Interviewer: What chemical problem does this site pose?

Designer: It mixes charged side chains, which are costly to take out of water, with exposed hydrophobic ones, and a binder has to accommodate both. The target is a pyridoxamine 5'-phosphate oxidase N-terminal domain-containing protein from Paenibacillus, and the binder is a nanobody. All structures and binding changes here are computed, with no measurement to confirm them.

Interviewer: The target sequence is: MLKTEQLEERIVKVLEDNDVCSFGTVSGNQPRVRYMALLHEGMTVYLATNSKTDKVDELKENNNVFVLVGYDGRKSDEILQIAAKAEVCEDRSLREKLWNAKFEAWFKGPHDPEYVILKVTPTRVEFYEGSTEPQVWEK

The starting nanobody is: QVQLVETGGGLVQPGGSLRLSCTASGFLSRYSFATWYRQAPGKQRELVAVIVISSGKTNYTDSVRGRFTISRDNTKNMVYLQMNSLKPEDTAVYYCNVGIRGSWGQGTQVTVSS

Predicted starting complex, target first:
């Protein structure tokens, strides 16, 4: 059993090693899941998205979300199952800080009004490492 | 770090075709998208094409739309660029990249000349 600080370092390593996740939201008691480009700072997850998508409206009704990271079908993979709260952030400085030149494929720049950031704050993380019993981080 | 190796470049006449390949050392499924960029001498590296790894959705810069096709094979960890109706202005070193934090490789030279 890792101490909290060591477990956080392991979790952050997995976030750093993966740039895609499965992102779960709830709309009218119905879960929805899609793949999203994964950004992070420490334990906080950030997701770039279009302001006009259904998921932005869904989060205003229910901010409970789930993030799955690391799965690729192999037993030895490090996998994160993340229960979290999400909020839509339209902060100009955050959009600039997280901007990646590759996003120009979908957005005109960090000031494109359709470019928004979802801030996803973990409340519980289950870290699986080739086993059915996870190490658990809780806020 | 994923390592990327571009191949398939060469010398071709205007109107010709080439198929570029990009071999990734890791699993493509761990990345959100793949891109092809190109850089002509004395110019900035520019986006050519992008593909969303999970869905296969694509986008292109206007100068290549309708002539170039990006694709990927997740089981082989390969990204491709089919280039048709090549023009002299397509002459450049072509680079592939994956995801947000991918490194650049050496690229593959494409030269379109009569």
């Amino acid at each position: 059993m890792l101490k909290t600080e060591q477990l956080e370092e392991r979790i952050v390593k997995v976030l750093e090693d993966n740039d895609v996740c499965s992102f779960g939201t709830v709309s009218g008691n119905q879960p929805r899941v899609r793949y999203m480009a994964l950004l992070h700072e420490g334990m906080t997850v950030y997701l770039a998205t279009n302001s006009k998508t259904d998921k932005v409206d869904e989060l205003k009704e229910n901010n409970n979300v789930f993030v799955l990271v690391g799965y690729d079908g192999r037993k030895s993979d490090e996998i994160l199952q993340i229960a979290a709260k999400a909020e839509v952030c339209e902060d100009r400085s955050l959009r600039e800080k997280l901007w990646n030149a590759k996003f120009e494929a979908w957005f005109k720049g960090p000031h494109d009004p359709e470019y928004v950031i979802l801030k996803v704050t973990p409340t519980r993380v289950e870290f699986y490492e080739g086993s059915t019993e996870p190490q658990v981080w809780e806020k | 770090q994923v390592q990327l190796v571009e191949t398939g470049g060469g010398l071709v006449q205007p109107g010709g075709s080439l198929r570029l390949s990009c071999t990734a050392s890791g699993f493509l499924s761990r990345y959100s998208f793949a891109t092809w960029y190109r850089q002509a001498p004395g110019k900035q590296r520019e986006l050519v094409a992008v593909i969303v790894i999970s869905s296969g959705k694509t986008n292109y810069t206007d100068s290549v739309r309708g002539r170039f096709t990006i694709s990927r094979d997740n089981t082989k960890n390969m990204v491709y660029l089919q280039m048709n109706s090549l023009k002299p202005e397509d002459t450049a070193v072509y680079y592939c990249n994956v995801g947000i934090r991918g490194s650049w490789g050496q690229g593959t030279q494409v030269t379109v000349s009569s």

Numbering is sequential along each chain, with no antibody scheme. Mutations are always in the binder, and each design is built on and compared with the baseline, the best so far. What do p.Ser29Phe, p.Ser32Phe, p.Phe33Leu and p.Ile100Leu do?

Designer: They give a predicted gain and become the baseline. In CDR1, Phe29 reaches target Tyr71, while Phe32 keeps a backbone hydrogen bond to target Asp19 and adds Met36 to its contacts with Val20 and Ala37. Binder Leu33 still meets target Lys102 and Trp106. In CDR3, Leu100 trades target Leu39 for Phe103. Extra hydrophobic burial probably outweighs a lost salt bridge between binder Arg30 and target Asp72, though no single mutation can take the credit.

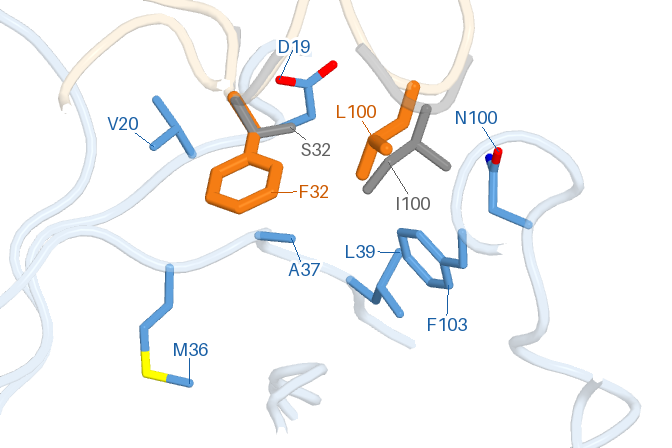
Mutations p.Ile100Leu and p.Ser32Phe, with old side chains gray, new ones orange, and target residues including Asp19, Met36 and Phe103 blue. Throughout, dashed lines are the polar contacts of just the one model drawn; a bond that most other predictions lack is treated as absent in the text.

Interviewer: What about p.Thr35Asp with p.Gly99Lys?

Designer: Predicted affinity falls sharply, so neither is kept. Binder Asp35 forms a salt bridge with target Lys102, and binder Lys99 with target Asp19. However, those target residues lose hydrogen bonds from binder Asn97 and Phe32, respectively. The new charge pairs may disturb a better-fitting polar network.

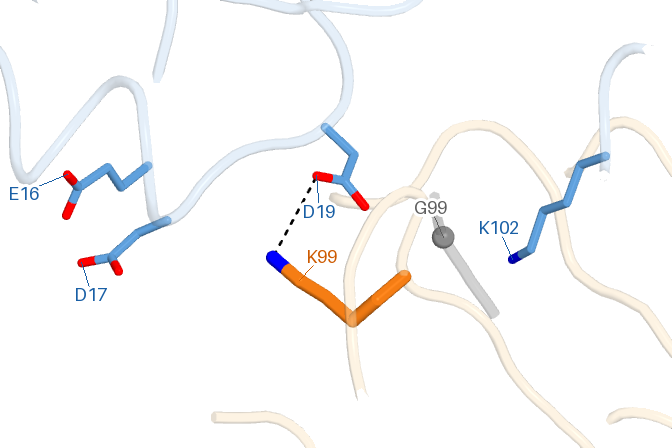
Mutation p.Gly99Lys beside target Asp19 and Lys102.

Interviewer: And p.Arg30Glu, p.Phe32Trp, p.Asn59Leu and p.Leu100Asp?

Designer: A large predicted loss, with no reliable model of the complex. In the baseline, binder Arg30 pairs with target Asp77 and binder Leu100 lies against target Asp19, so both new acids could be repelled. Leucine also cannot reproduce the side-chain hydrogen bond from binder Asn59 to the backbone of target Ala105.

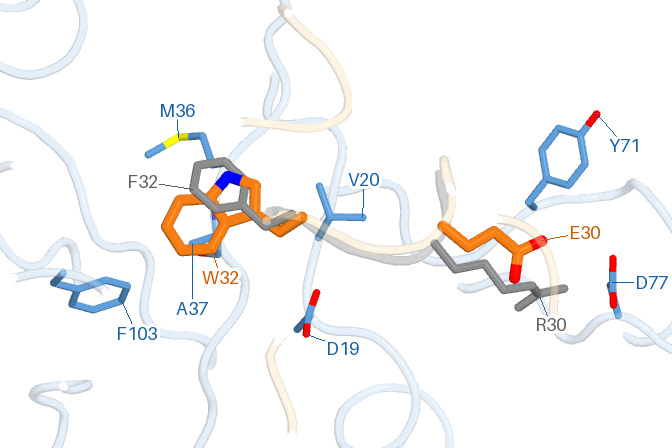
Mutations p.Arg30Glu and p.Phe32Trp laid onto the baseline pose, near target Asp19, Met36 and Asp77.

Interviewer: How do p.Phe27Val, p.Tyr31Leu, p.Val50Ile and p.Ser54Asp fare?

Designer: This is expected to be a much weaker binder, and its placement is uncertain. In the baseline's CDR2, Val50 rests on target Ala105 and Trp106, and Ser54 on target Tyr35. Crowding at the former or a charge at the latter might be responsible.

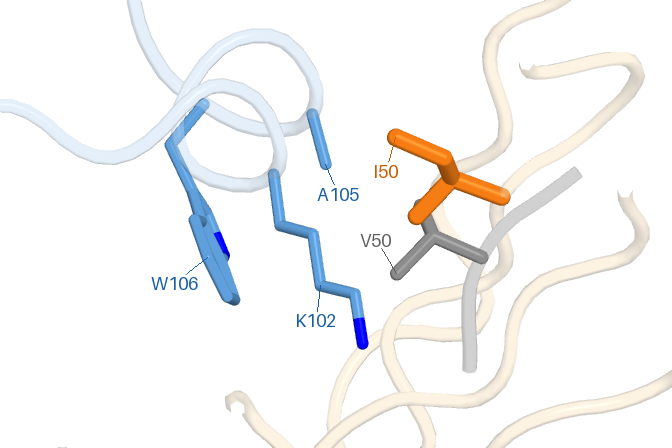
Mutation p.Val50Ile beside target Lys102, Ala105 and Trp106.

Interviewer: What happens with p.Gly99Tyr and p.Leu100Val?

Designer: They are expected to hurt badly, and no dependable pose emerges. The baseline's Gly99 and Leu100 make backbone hydrogen bonds to target Lys102, Asp19 and Asn100. A bulky ring followed by a beta-branched residue may distort that stretch.

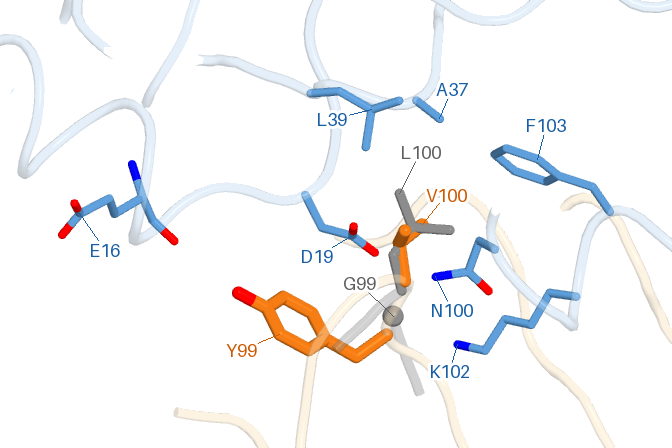
Mutations p.Leu100Val and p.Gly99Tyr near target Asp19, Asn100 and Lys102.

Interviewer: And p.Ser54Tyr with p.Ser55Thr?

Designer: Predicted affinity rises, and both join the baseline. Binder Tyr54 keeps serine's contact with target Tyr35 and extends to Val20, plausibly covering more hydrophobic surface. Binder Thr55 only grazes target Tyr35. Elsewhere, binder Arg101 gains a salt bridge to target Glu16, so the benefit may not all be local.

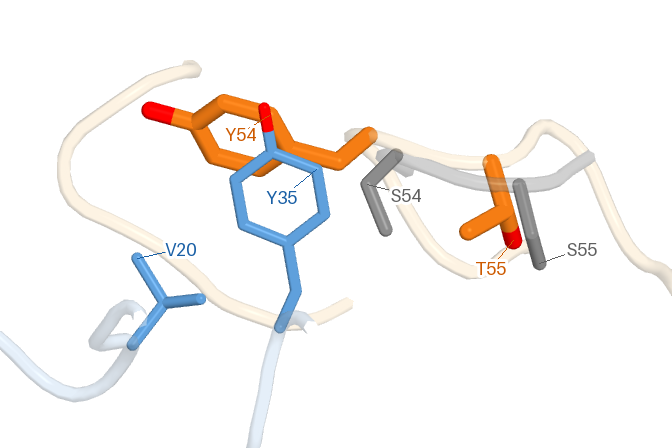
Mutations p.Ser54Tyr and p.Ser55Thr beside target Val20 and Tyr35.

Interviewer: What comes of p.Arg30Tyr, p.Gly99Pro, p.Leu100Pro and p.Gly102Asn?

Designer: A steep predicted loss, without a trustworthy structure. Proline lacks an amide hydrogen and restricts the backbone, which probably suits neither of these hydrogen-bonding CDR3 positions. Replacing binder Arg30 also removes the charge that pairs with target Asp77.

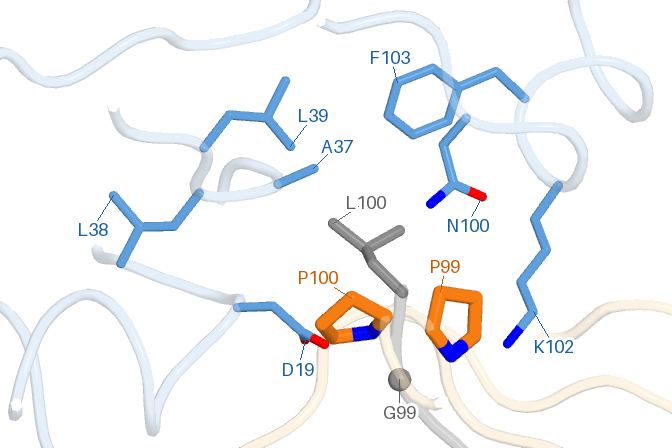
Mutations p.Leu100Pro and p.Gly99Pro laid onto the baseline pose, near target Asp19, Asn100 and Lys102.

Interviewer: How about p.Val98Trp and p.Leu100Trp?

Designer: Predicted affinity falls a long way. Binder Trp100 retains leucine's contacts and adds target Ala37 and Leu39, while binder Trp98 stays peripheral. Meanwhile, binder Phe29 leaves target Tyr71, and binder Arg101 loses its salt bridge. The large rings may shift the whole nanobody, so richer local contact need not mean a better fit.

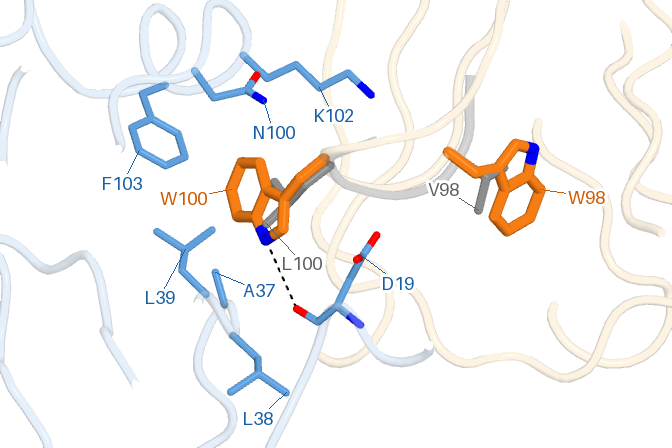
Mutations p.Leu100Trp and p.Val98Trp near target Ala37, Leu39 and Phe103.

Interviewer: What do p.Tyr54Phe and p.Arg101Asn do?

Designer: Predicted affinity is about unchanged, and the baseline stays. Binder Phe54 still covers target Val20 and Tyr35, suggesting that the hydroxyl is dispensable. Binder Asn101 gives up arginine's bonds to target Glu16 but hydrogen-bonds to target Asn100, which may compensate.

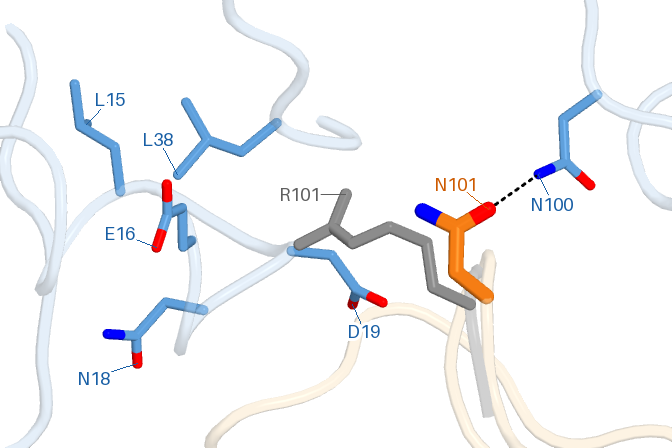
Mutation p.Arg101Asn near target Glu16 and Asn100.

Interviewer: And p.Phe32Gly, p.Thr55Ser, p.Leu100Ile and p.Arg101His?

Designer: Together they are expected to hurt greatly, leaving the binding mode unresolved. Binder Ser55 and Ile100 restore starting residues. Glycine removes the ring that covers target Val20, Met36 and Ala37, a plausible cost, and histidine is less suited than arginine to pairing with target Glu16.

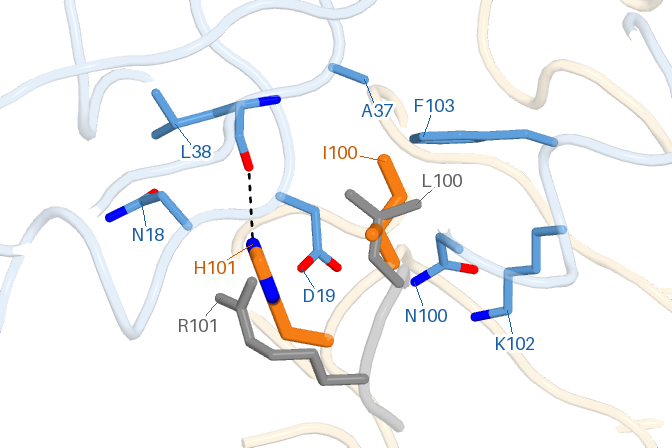
Mutations p.Leu100Ile and p.Arg101His near target Asp19, Asn100 and Phe103.

Interviewer: What about p.Thr35Arg with p.Leu100Thr?

Designer: The result is expected to be a far weaker binder, with no settled orientation. Binder Thr35 sits against target Lys102, where arginine would bring bulk and like charge. Threonine at binder position 100 would also offer target Phe103 less hydrophobic surface.

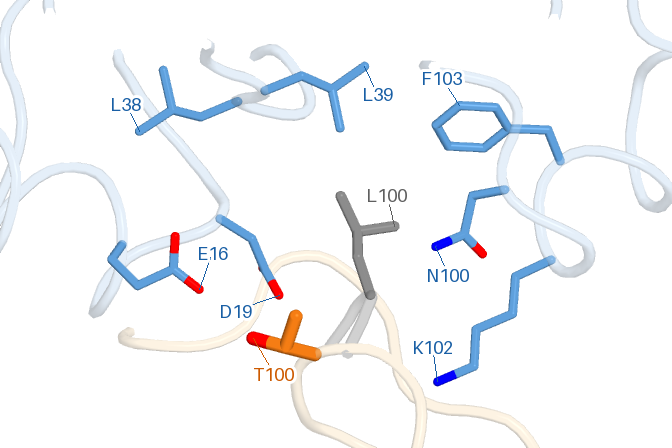
Mutation p.Leu100Thr laid onto the baseline pose, near target Asp19, Asn100 and Phe103.

Interviewer: How do p.Tyr31Arg, p.Gly99Arg, p.Leu100Tyr and p.Arg101Tyr turn out?

Designer: They bring a large predicted loss, and the complex cannot be modelled reliably. The CDR3 stretch that bonds to target Glu16, Asp19, Asn100 and Lys102 is rewritten at once. Bulk in place of binder Gly99 may again interfere, but its effect is not isolated.

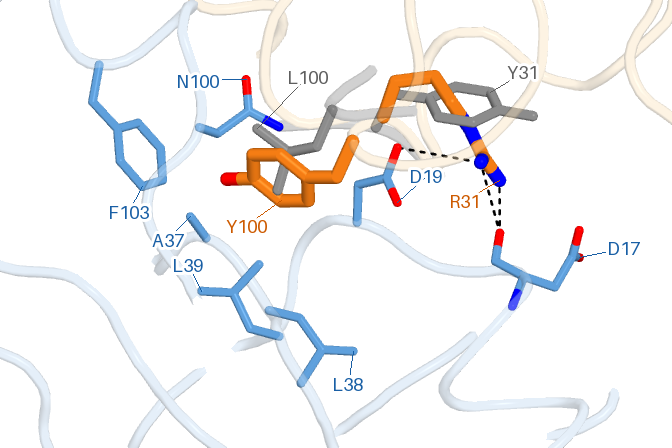
Mutations p.Leu100Tyr and p.Tyr31Arg near target Asp17, Asp19 and Phe103.

Interviewer: And p.Arg30Gly, p.Leu33Phe, p.Tyr54Gly and p.Thr55Asp?

Designer: Predicted affinity falls heavily. Binder Gly30 loses arginine's salt bridge to target Asp77 and its backbone bond to Asp19, and binder Gly54 lets go of target Val20 and Tyr35. Binder Phe33 keeps leucine's partners, while Asp55 finds none. The glycines probably remove useful contacts and loosen their loops.

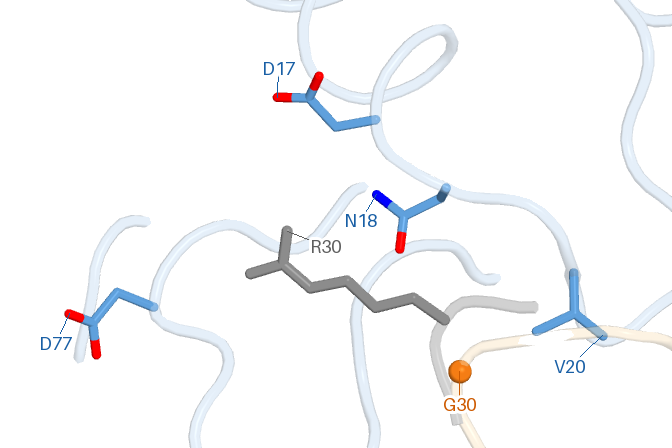
Mutation p.Arg30Gly near target Asn18, Val20 and Asp77.

Interviewer: What follows from p.Phe32Asn and p.Leu100Ile?

Designer: A severe predicted loss, with no credible pose. Polar asparagine seems a poor cover for target Val20, Met36 and Ala37. Yet the starting binder forms a modelled interface with Ser32 and Ile100, so the missing ring is an incomplete explanation.

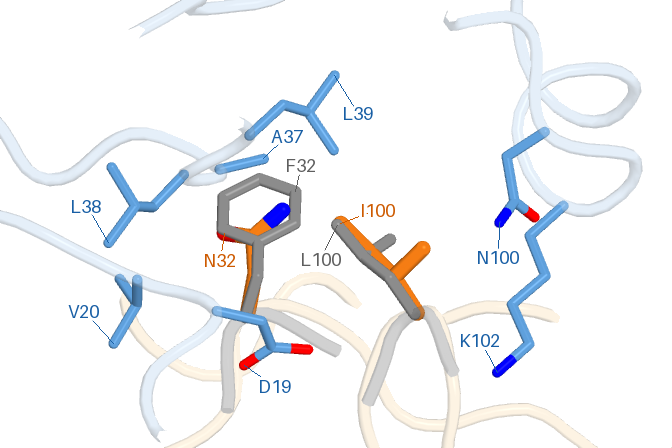
Mutations p.Leu100Ile and p.Phe32Asn near target Asp19, Val20 and Ala37.

Interviewer: What about p.Phe32Tyr, p.Val50Arg, p.Leu100Met and p.Gly102Arg?

Designer: These are expected to hurt substantially, and the new contacts are unknown. Arginine at binder position 50 would put a long, charged chain where valine meets target Ala105 and Trp106. The other arginine could be repelled by target Lys102. The milder substitutions cannot be judged separately.

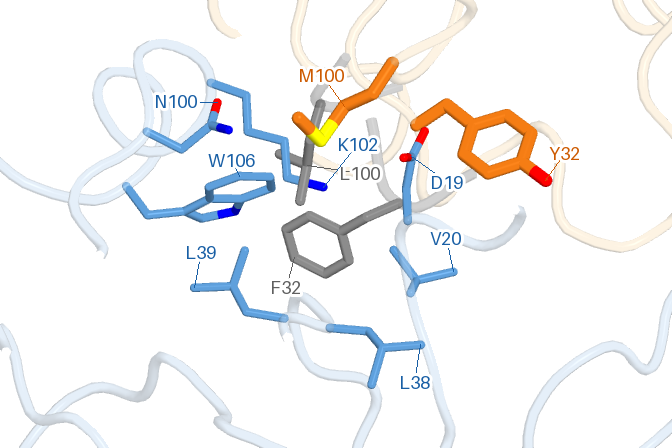
Mutations p.Leu100Met and p.Phe32Tyr near target Asp19, Val20 and Asn100.

Interviewer: And p.Arg30Lys with p.Val52His?

Designer: That is expected to be a much weaker binder. Despite keeping the charge, binder Lys30 loses the bonds to target Asp77 and Asp19. Binder His52 loses valine's contact with target Trp106, and binder Phe29 comes off target Tyr71. Arginine's shape, valine's hydrophobicity or both may matter.

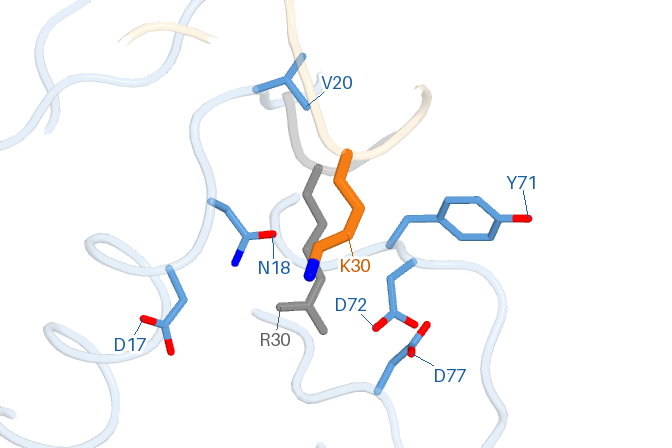
Mutation p.Arg30Lys near target Tyr71, Asp72 and Asp77.

Interviewer: How do p.Phe27Tyr and p.Phe32Leu fare?

Designer: The predicted loss is large. Binder Tyr27 adds target Asp72 to its contact with Arg74, but binder Leu32 no longer reaches target Met36 or Ala37. Binder Phe29 and Tyr37 also lose target Tyr71 and Lys102, respectively. Hydrophobicity alone may be insufficient at position 32 without the ring's reach.

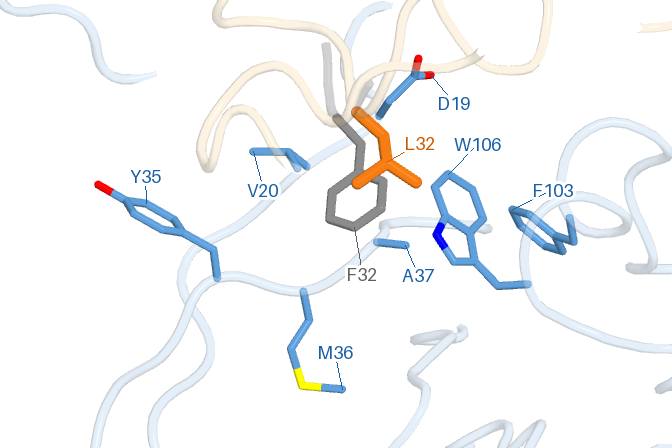
Mutation p.Phe32Leu beside target Val20, Met36 and Ala37.

Interviewer: What happens with p.Phe27Gly and p.Tyr31Ser?

Designer: They are expected to help, and both enter the baseline. Binder Gly27 gives up the ring's contact with target Arg74, and binder Ser31 only brushes target Asp19 and Val20, where tyrosine lay against Asp19. The contacts do not explain the gain, though smaller residues might let CDR1 settle more easily.

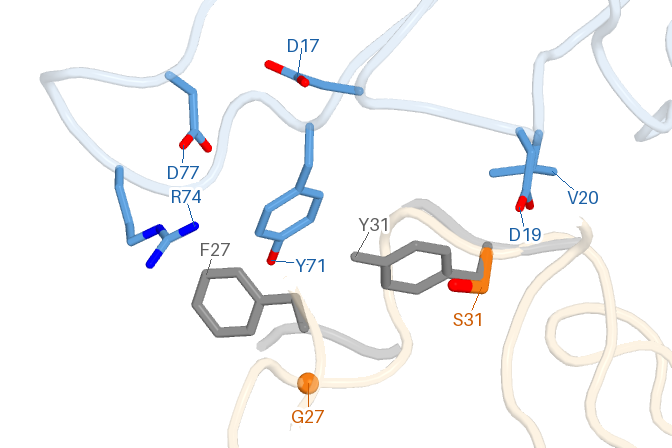
Mutations p.Tyr31Ser and p.Phe27Gly near target Asp19, Val20 and Arg74.

Interviewer: Which design is best overall?

Designer: That one, which is expected to be a far stronger binder than the start and has a confidently modelled interface. It carries p.Phe27Gly, p.Ser29Phe, p.Tyr31Ser, p.Ser32Phe, p.Phe33Leu, p.Ser54Tyr, p.Ser55Thr and p.Ile100Leu.

Its sequence is: QVQLVETGGGLVQPGGSLRLSCTASGGLFRSFLATWYRQAPGKQRELVAVIVIYTGKTNYTDSVRGRFTISRDNTKNMVYLQMNSLKPEDTAVYYCNVGLRGSWGQGTQVTVSS

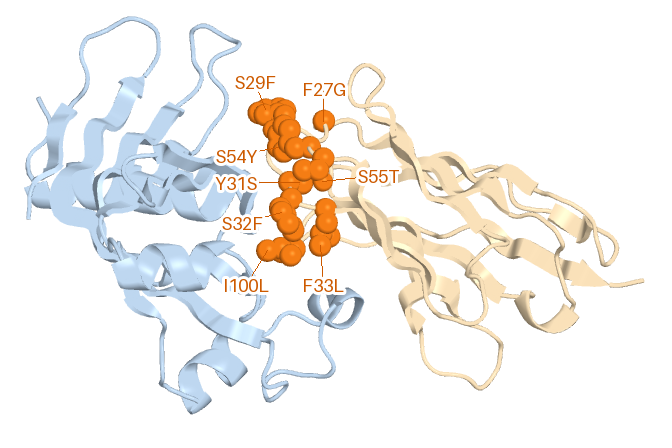
The final complex, with the target pale blue, the binder pale orange and side chains that differ from the start as orange spheres.

Interviewer: So what does this target want from a binder?

Designer: The predictions favor aromatic rings at binder position 29, against target Tyr71 and Arg74; at 32, over target Val20, Met36 and Ala37; and at 54, against target Val20 and Tyr35. Around target Trp106, they favor the binder's aliphatic Leu33, Val50 and Val52.

For polar anchoring, they favor binder Arg30, Gly99 and Leu100, whose backbones bond to target Asp19, Asn100 and Lys102, with the leucine also meeting target Phe103. Binder Thr35, Tyr37 and Asn97 surround target Lys102 with neutral side chains, and binder Asn59 bonds to the backbone of target Ala105. Binder positions 27 and 31 can be small, and 101 appears to accept another hydrogen-bonding residue.

They disfavor designs that put bulk or proline at binder positions 98 to 100, replace Arg30 or Phe32, or add charges at 35 or 50. Because the mutations come in groups, each preference for a single position remains an inference.